Substitutions in a nanobody against a Tessaracoccus DUF6966 protein

Our target was a DUF6966 domain-containing protein from Tessaracoccus: MTNDQDVQARTASFLAHAREVEAILQEAGEVKWLQWISRAIADVEASRVAGFELVLAGFRGGMGSFNDFVIHPLNGHTVTRDAVEQVNDRLRREASAAVADARFVTRALGR

The starting nanobody, numbered sequentially rather than by an antibody scheme, was: QVQLQESGGGLVQAGGSLRLTCALSERPGNPLAMGWFRQPPGKEREFVASLRWSDNSAHYTDSVKGRFTISRDNAENTLYLQMNSLKTEDTAVYYCAALVYDRELGRAFGEYWGQGTQVTVSS

This is the structural model for those sequences.
Amino acid sequence: MTNDQDVQARTASFLAHAREVEAILQEAGEVKWLQWISRAIADVEASRVAGFELVLAGFRGGMGSFNDFVIHPLNGHTVTRDAVEQVNDRLRREASAAVADARFVTRALGR
Amino acid sequence: QVQLQESGGGLVQAGGSLRLTCALSERPGNPLAMGWFRQPPGKEREFVASLRWSDNSAHYTDSVKGRFTISRDNAENTLYLQMNSLKTEDTAVYYCAALVYDRELGRAFGEYWGQGTQVTVSS
């Protein structure tokens, strides 16, 4: 009831934020993390909780996790040096929102 | 403070080779990535090559592919750029750059630059 409505709302929110992350990564030419977010979106669209878990797993750990990822020419990305701060700020905002939604949903589903 | 020390620049004839070296000072831990930019005479600084530290993936601007090779020392925070088949249009000041996780700047990362080393390719 209320829990189901909240899960539906947070799932829709997750997908909106994840699609923004996907668009940012695609524009930057990032391959690895694009595949990761696109797979998570596909899983969630198919009603598979594994999509939320995949996003959360990307934020576990230290170096090499999404926490340490930055869009930058030095990482091989299509971005001007002047745009790096703005693009990464946007990436972090959208990714953090997606993570918050994923945490909410997985906890609500007992996972 | 993180500092970068470049070496290996100089004067070389077209078709020749140079090897640039960049050492990341101190022990801030591994960088996230390191690479090279260059500034040709009268032009803006442009990307040349980079190495992502987590997976050793290398990235090159199109004009240097097949001629330049970026690499690192396995044990050190030292970056190399092997420049072969040099052309007069490769003449530039070459700058080493690093991305380092740097909480001291209030950001997730800091961007650090060397002083630059001149590469001059004569015909």
């Amino acid at each position: 009831m209320t829990n189901d409505q909240d899960v539906q709302a947070r799932t829709a929110s997750f997908l909106a934020h994840a699609r923004e992350v996907e668009a940012i990564l695609q524009e930057a030419g990032e391959v690895k993390w694009l595949q990761w977010i696109s797979r998570a979106i596909a899983d969630v669209e198919a009603s598979r909780v594994a999509g939320f878990e995949l996003v959360l797993a990307g934020f576990r750990g230290g170096m090499g996790s999404f926490n340490d990822f930055v869009i930058h020419p030095l990482n091989g990305h299509t971005v001007t040096r002047d745009a790096v701060e703005q693009v990464n700020d946007r990436l972090r905002r959208e990714a953090s929102a997606a993570v918050a939604d994923a945490r909410f949903v997985t906890r609500a589903l007992g996972r | 403070q993180v500092q970068l020390q470049e070496s290996g620049g100089g004067l070389v004839q077209a078709g020749g080779s140079l090897r640039l070296t960049c050492a990341l000072s101190e022990r801030p831990g591994n960088p996230l990535a390191m690479g090279w930019f260059r500034q040709p005479p009268g032009k803006e600084r442009e990307f040349v090559a980079s190495l992502r530290w987590s997976d050793n993936s290398a990235h090159y601007t199109d004009s240097v592919k097949g001629r330049f090779t970026i690499s690192r020392d396995n044990a050190e925070n030292t970056l190399y750029l092997q420049m072969n088949s040099l052309k007069t249009e490769d003449t530039a000041v070459y700058y080493c750059a690093a991305l380092v996780y740097d909480r001291e700047l209030g950001r997730a990362f800091g961007e650090y630059w060397g002083q630059g080393t001149q590469v001059t390719v004569s015909s």

All structures and binding outcomes here were computed, not measured.

The first variant combined Asn30Arg and Ser50Glu. The binder's Asn30, in CDR1, had rested against target Met63, while Ser50, in CDR2, had touched target Leu74 and hydrogen-bonded to its backbone. The pair likely disfavored complex formation, and strongly, so the starting design remained our reference, the best design so far. No reliable pose emerged, but a glutamate may have been too long and too charged to sit against that leucine.

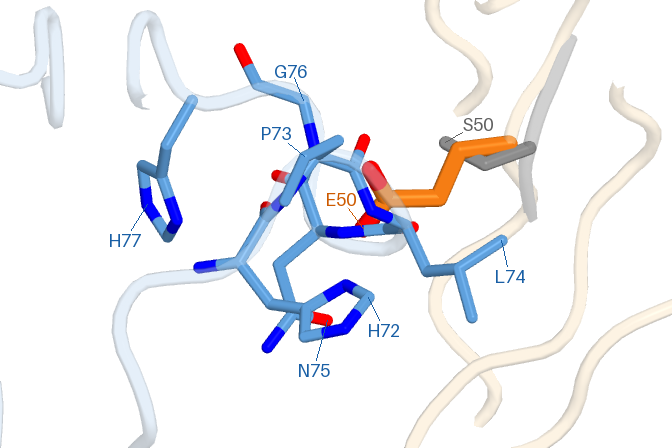
Ser50Glu is overlaid on the reference pose near target Pro73, Leu74 and Asn75, with the old side chain gray, the new one orange and target residues blue. Dashes in these pictures mark polar contacts in a single prediction; the description keeps to bonds found in a majority of the models.

Next came Gly35Tyr in CDR1 with Ser50Arg. Gly35 had only grazed target Leu74, the residue that Ser50 held. For this variant, binding probably deteriorated, and we kept the reference. The tyrosine packed against Leu74 and hydrogen-bonded to target Asn75, but the arginine hardly reached either. The binder shifted, and its Arg52 lost a salt bridge to target Glu30 and approached the like charge of target Lys32. Two large side chains apparently could not fit the original arrangement.

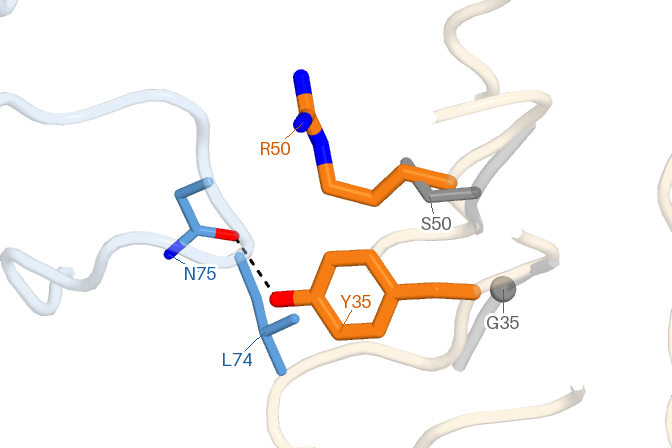
Ser50Arg and Gly35Tyr appear beside target Leu74 and Asn75, with the old binder overlaid on the new pose.

Asn30Val, Arg52Tyr and Ser54Arg were tried together. Asn30 had contacted target Met63, and in CDR2, Ser54 had brushed target Gly64 while Arg52 bonded to target Glu30, Asn75 and His77. The predicted effect on affinity was severely detrimental. The complex was too uncertain to interpret, though tyrosine could not have reproduced arginine's salt bridge.

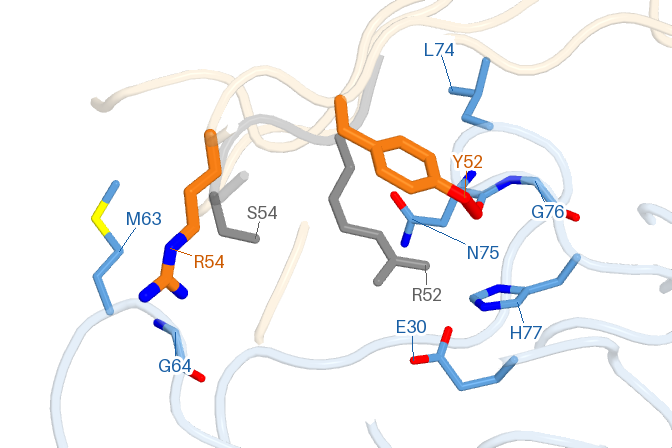
Arg52Tyr and Ser54Arg are shown with target Glu30, Gly64, Asn75 and His77.

The following variant carried Ala33Gly in CDR1, with Leu105Gly and Arg107Thr in CDR3. Ala33 had leaned on target Leu74, Leu105 had no stable partner, and Arg107 had formed a salt bridge with target Glu85. The model expected binding to rise, and all three entered the reference. The new residues made little contact themselves. However, the binder's Ser50 switched its hydrogen bond to the backbone of target Pro73, Arg52 gained one to target Asn75, and Glu111 settled against target His72. Smaller side chains may have let this target loop seat better.

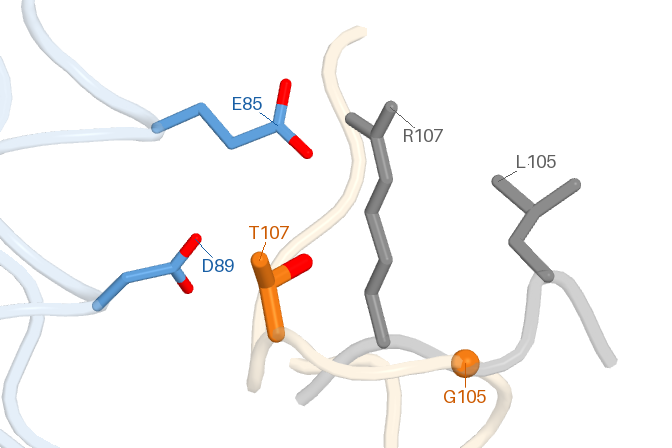
Arg107Thr and Leu105Gly are shown with target Glu85 and Asp89.

On that background came Ala97Ile and Glu111Asn, at opposite ends of CDR3. Ala97 had touched target Leu74, and Glu111 had hydrogen-bonded to target His72 and paired with target Arg81. The computed binding call was a large loss. Without a dependable pose, we could only suspect crowding by isoleucine or the missing negative charge opposite Arg81.

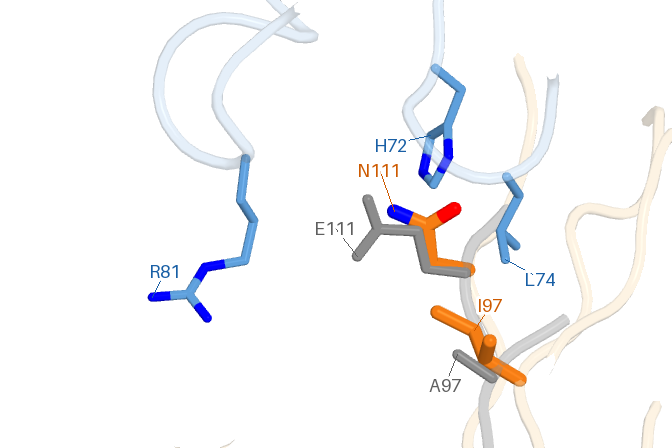
Glu111Asn and Ala97Ile appear with target His72, Leu74 and Arg81.

Ser50Val was then paired with Ala98Val in CDR3. The serine had bonded to the backbone of target Pro73, and the alanine had skimmed target Leu74. Our model estimated that the pair greatly diminished binding, and it could not place the binder with confidence. Valine lacked the hydroxyl for that bond, and added branching at either position may have fitted poorly.

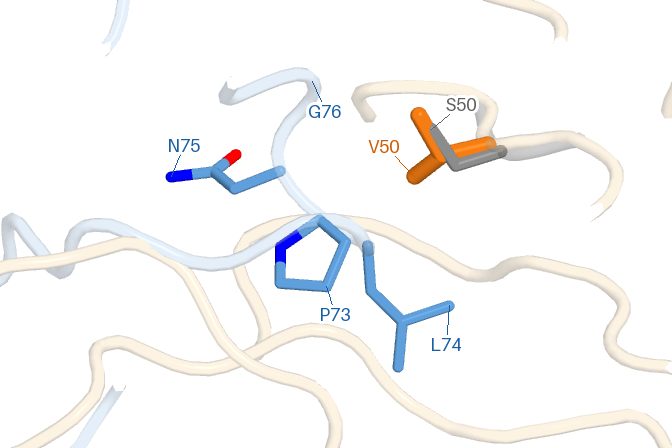
Ser50Val is overlaid on the reference pose beside target Pro73 through Gly76.

Leu99Pro and Tyr101Phe both altered CDR3, where Leu99 had lain against target Val70, His72 and Leu74, and Tyr101 against target Asp68. Together they likely disfavored complex formation by a wide margin. No trustworthy structure resulted. Proline may have removed a nonpolar contact surface and distorted the backbone, although its effect could not be separated from losing the tyrosine hydroxyl.

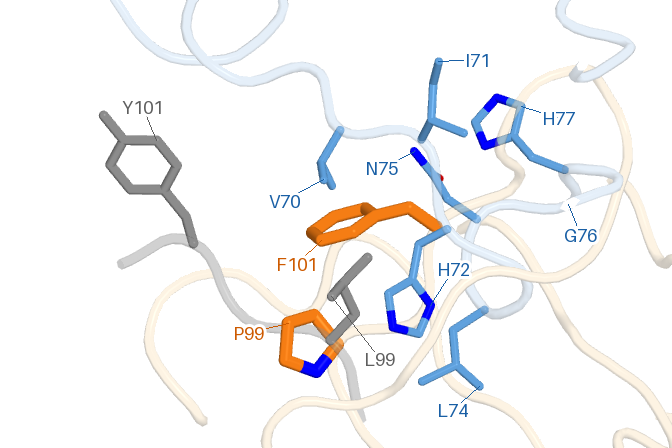
Tyr101Phe and Leu99Pro are overlaid on the reference pose near target Val70, His72 and Leu74.

Another variant joined Ser50Arg, His59Val and Phe109Leu. Ser50 had held target Pro73 and Leu74, His59 in CDR2 had met target Gly76, and Phe109 in CDR3 had covered target Val70, His72 and Val84. Binding probably deteriorated sharply. The pose was unresolved, but both extra bulk at position 50 and the loss of a broad ring at 109 were plausible causes.

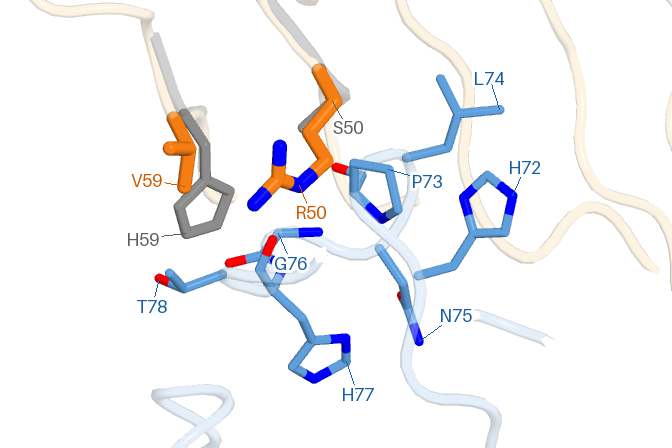
Ser50Arg and His59Val are overlaid on the reference pose along target His72 through Thr78.

We turned next to Tyr101Leu, Ala108Arg and Phe109Tyr, all in CDR3. Tyr101 had touched target Asp68, Ala108 had lacked a steady contact, and Phe109 had spanned target Val70, His72 and Val84. The predicted effect on affinity was beneficial, and this variant became the reference. Leu101 kept the Asp68 contact, and Tyr109 kept both valines. Arg108 hydrogen-bonded to the backbone of target Asn67 and lay against target Arg92, despite their like charges. Elsewhere, binder Arg103 gained a salt bridge to Asp68, and binder Leu32 reached Val70. This wider footprint may have explained the gain.

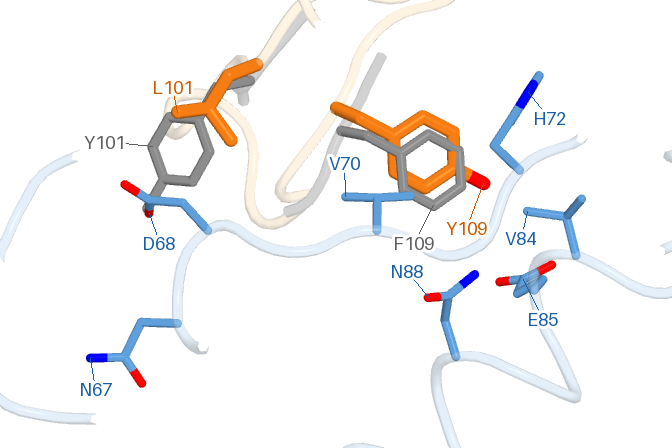
Phe109Tyr and Tyr101Leu are shown with target Asp68, Val70, His72 and Val84.

Arg52Asn and Glu111Lys changed residues that had formed salt bridges with target Glu30 and Arg81, respectively. The model expected binding to fall steeply, and it offered no convincing pose. Neither replacement could preserve its charge pair, and lysine would presumably have been repelled by Arg81.

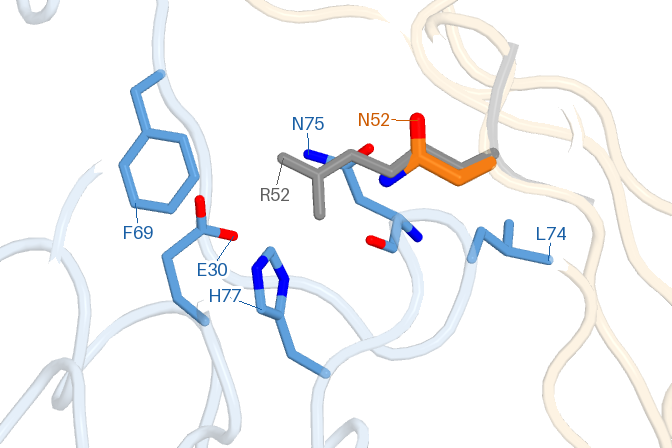
Arg52Asn is overlaid on the reference pose near target Glu30, Asn75 and His77.

Gly35Tyr was next combined with Ala98Met and Leu99Thr. Gly35 and Ala98 had lightly touched target Leu74, while Leu99 had packed against it and target His72. The computed call was a heavy loss of binding. The binder's placement was uncertain, but two larger residues and a shorter, more polar one may have spoiled the fit around Leu74.

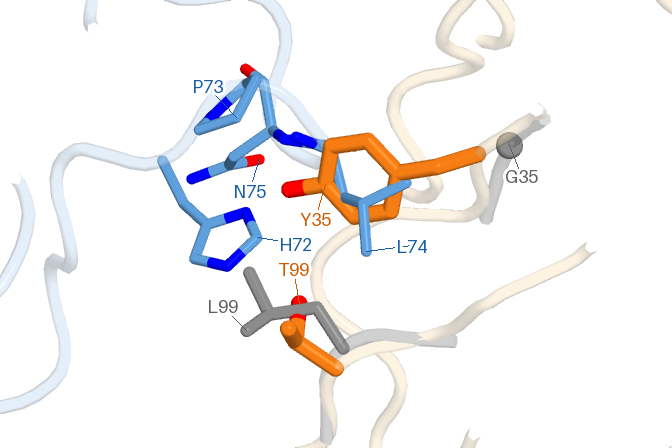
Leu99Thr and Gly35Tyr are overlaid on the reference pose beside target His72 through Asn75.

Then came Met34Arg, Gly35Ser and Arg103Trp. The two CDR1 residues had grazed target Leu74, and Arg103 had paired with target Asp68. Our model estimated that these substitutions diminished binding severely. Neither Arg34 nor Trp103 found a steady partner, and Ser35 still only brushed Leu74. The pose moved, drawing the binder's framework Phe37 off target Pro73 and Arg81. The lost salt bridge may have mattered, as may a charge at position 34, which usually faces the nanobody core.

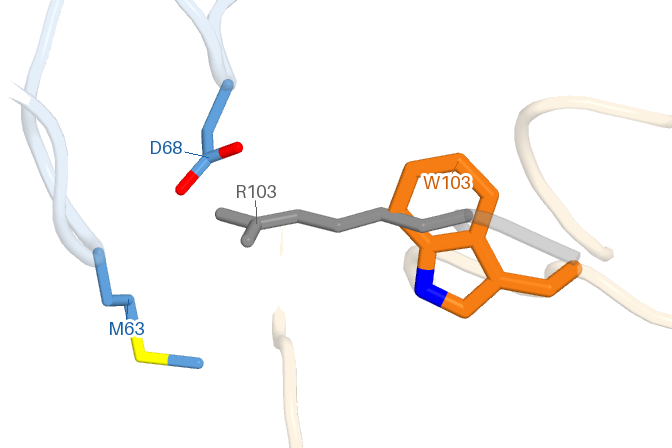
Arg103Trp is shown with target Met63 and Asp68.

Asn30Phe, Met34Lys and Arg52Thr followed. Asn30 and Met34 had made marginal contact with target Met63 and Leu74, respectively, and Arg52 had engaged target Glu30 and Asn75. The combination likely disfavored complex formation. Phe30 now packed against Met63 and Lys34 stayed marginal, while Thr52 retained Asn75 but lacked the salt bridge. The new nonpolar contact apparently did not offset the arginine's removal, a possibly buried lysine, or both.

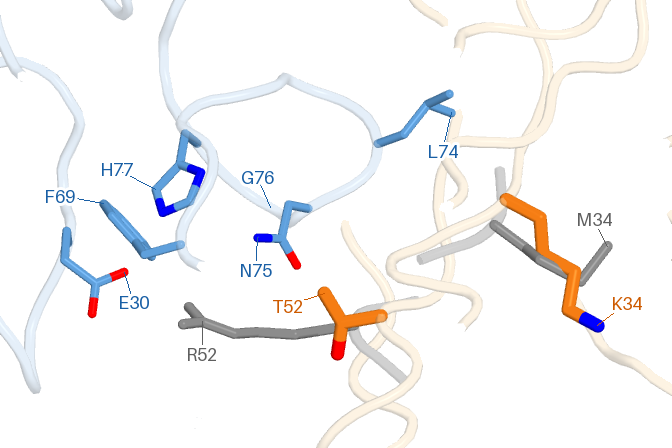
Arg52Thr and Met34Lys appear with target Glu30, Leu74 and Asn75.

The next pair was Arg103Tyr and Tyr109Leu. Arg103 had bridged to target Asp68, and Tyr109 had rested on target Val70 and Val84. For this variant, binding probably deteriorated. Tyr103 touched target Met63 and hydrogen-bonded to Asp68, but Leu109 no longer reached Val84, and binder Arg108 lost its bond to target Asn67. A neutral hydrogen bond may have been a poor exchange for a charge pair, and leucine seemed too small to span both valines.

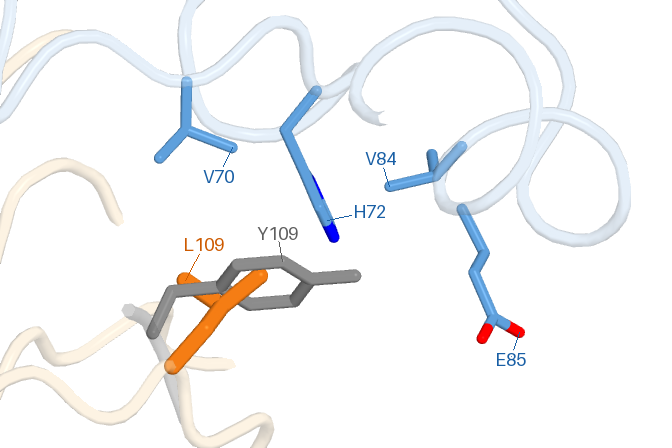
Tyr109Leu is shown with target Val70, His72, Val84 and Glu85.

Gly106Pro and Gly110Lys replaced two CDR3 glycines that had no consistent contact with the target. The predicted effect on affinity was beneficial, and both were carried into the reference. Pro106 just brushed target Arg92, and Lys110 found no steady partner, so their own contacts did not explain the result. Between them, however, binder Arg108 gained a salt bridge to target Asp68 and no longer sat close to the charge of Arg92. A stiffer loop may have positioned it better. Meanwhile, binder Arg52 lost its bridge to target Glu30, suggesting that this pairing was dispensable.

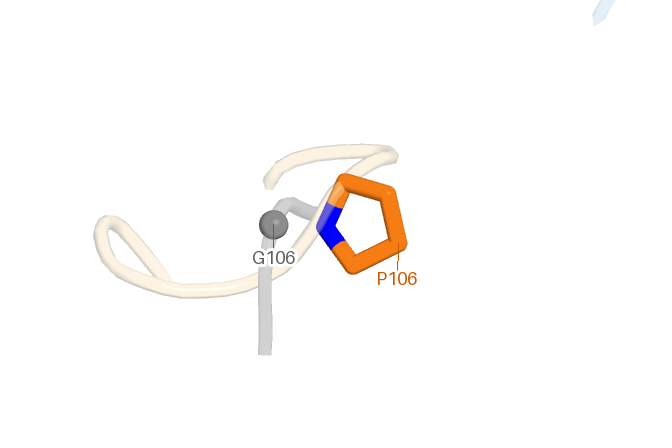
Gly106Pro is shown with no target residue near enough to draw.

Leu32Ile in CDR1 came with Leu51Pro in CDR2. Leu32 had contacted target Val70, and Leu51 had skimmed target Leu74. The model expected binding to fall substantially. Ile32 kept its contact, and Pro51 only grazed the target loop. New hydrogen bonds to the target backbone appeared, but binder Arg52 lost its bond to the backbone of target Asn75, and Arg108 its bridge to target Asp68. Proline may have distorted the strand between Ser50 and Arg52.

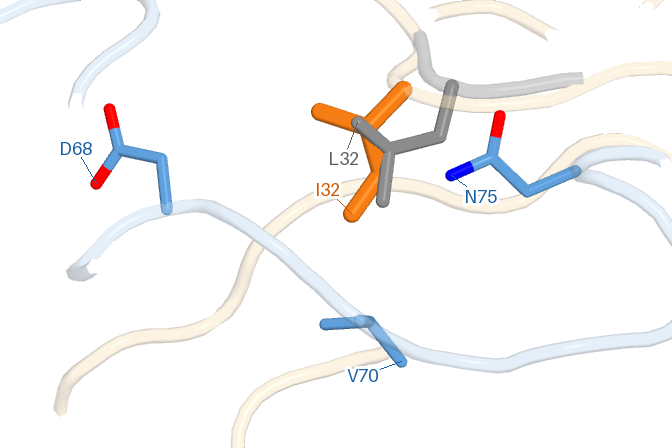
Leu32Ile appears with target Asp68, Val70 and Asn75.

Ser50Val, Arg108Lys and Tyr109Phe were also tested together. Ser50 had bonded to the backbone of target Pro73, Arg108 had engaged target Asn67 and Asp68, and Tyr109 had covered target Val70, His72 and Val84. The computed binding call was a loss. Phe109 preserved the ring's contacts, and Val50 touched target Leu74 but made no hydrogen bond. Lys108 kept neither of arginine's interactions, and binder Arg52 released the backbone of target Asn75. Those missing polar contacts seemed the likeliest cause.

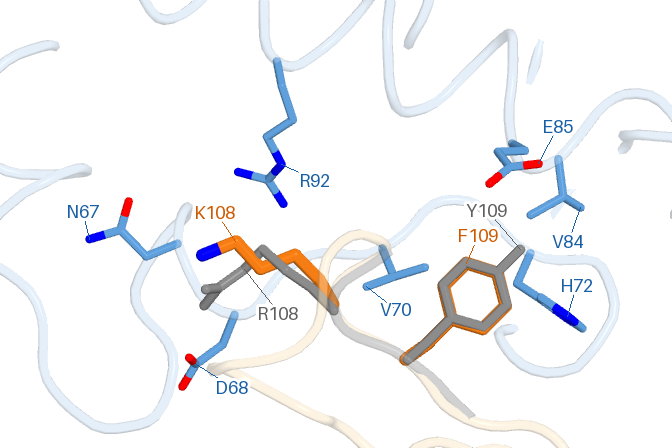
Tyr109Phe and Arg108Lys are shown with target Asn67, Asp68, Val70, His72 and Val84.

The best design overall therefore carried Ala33Gly, Tyr101Leu, Leu105Gly, Gly106Pro, Arg107Thr, Ala108Arg, Phe109Tyr and Gly110Lys. It had a confidently modelled interface and was predicted to bind far better than the start. Its sequence was: QVQLQESGGGLVQAGGSLRLTCALSERPGNPLGMGWFRQPPGKEREFVASLRWSDNSAHYTDSVKGRFTISRDNAENTLYLQMNSLKTEDTAVYYCAALVLDREGPTRYKEYWGQGTQVTVSS

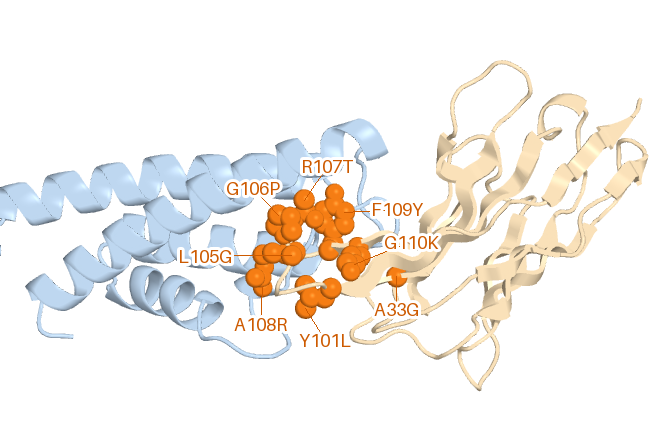
The whole final complex is shown with the target pale blue, the binder pale orange and side chains that differ from the start as orange spheres.

So what did this target want? Because substitutions always came in groups, each positional preference remained an inference. The predictions favored a close fit around the target loop from His72 to Gly76. On the binder, that meant small residues at 33, 35, 97 and 98, with nonpolar packing from Leu99 and framework Phe37 and Phe47. It also meant Ser50's small hydroxyl and Arg52's long reach for hydrogen bonds to the loop's backbone.

Around that center, the predictions favored an acidic binder Glu111 facing target His72 and Arg81, with binder Trp113 against that arginine. They favored an aromatic ring at 109 across target Val70 and Val84, and arginines at 103 and 108 facing target Asp68, perhaps helped by a stiffer CDR3. They went against variants that replaced binder Ser50, Arg52 or Glu111, added bulk around target Leu74, put a positive charge at binder position 34, or introduced proline at 51 or 99.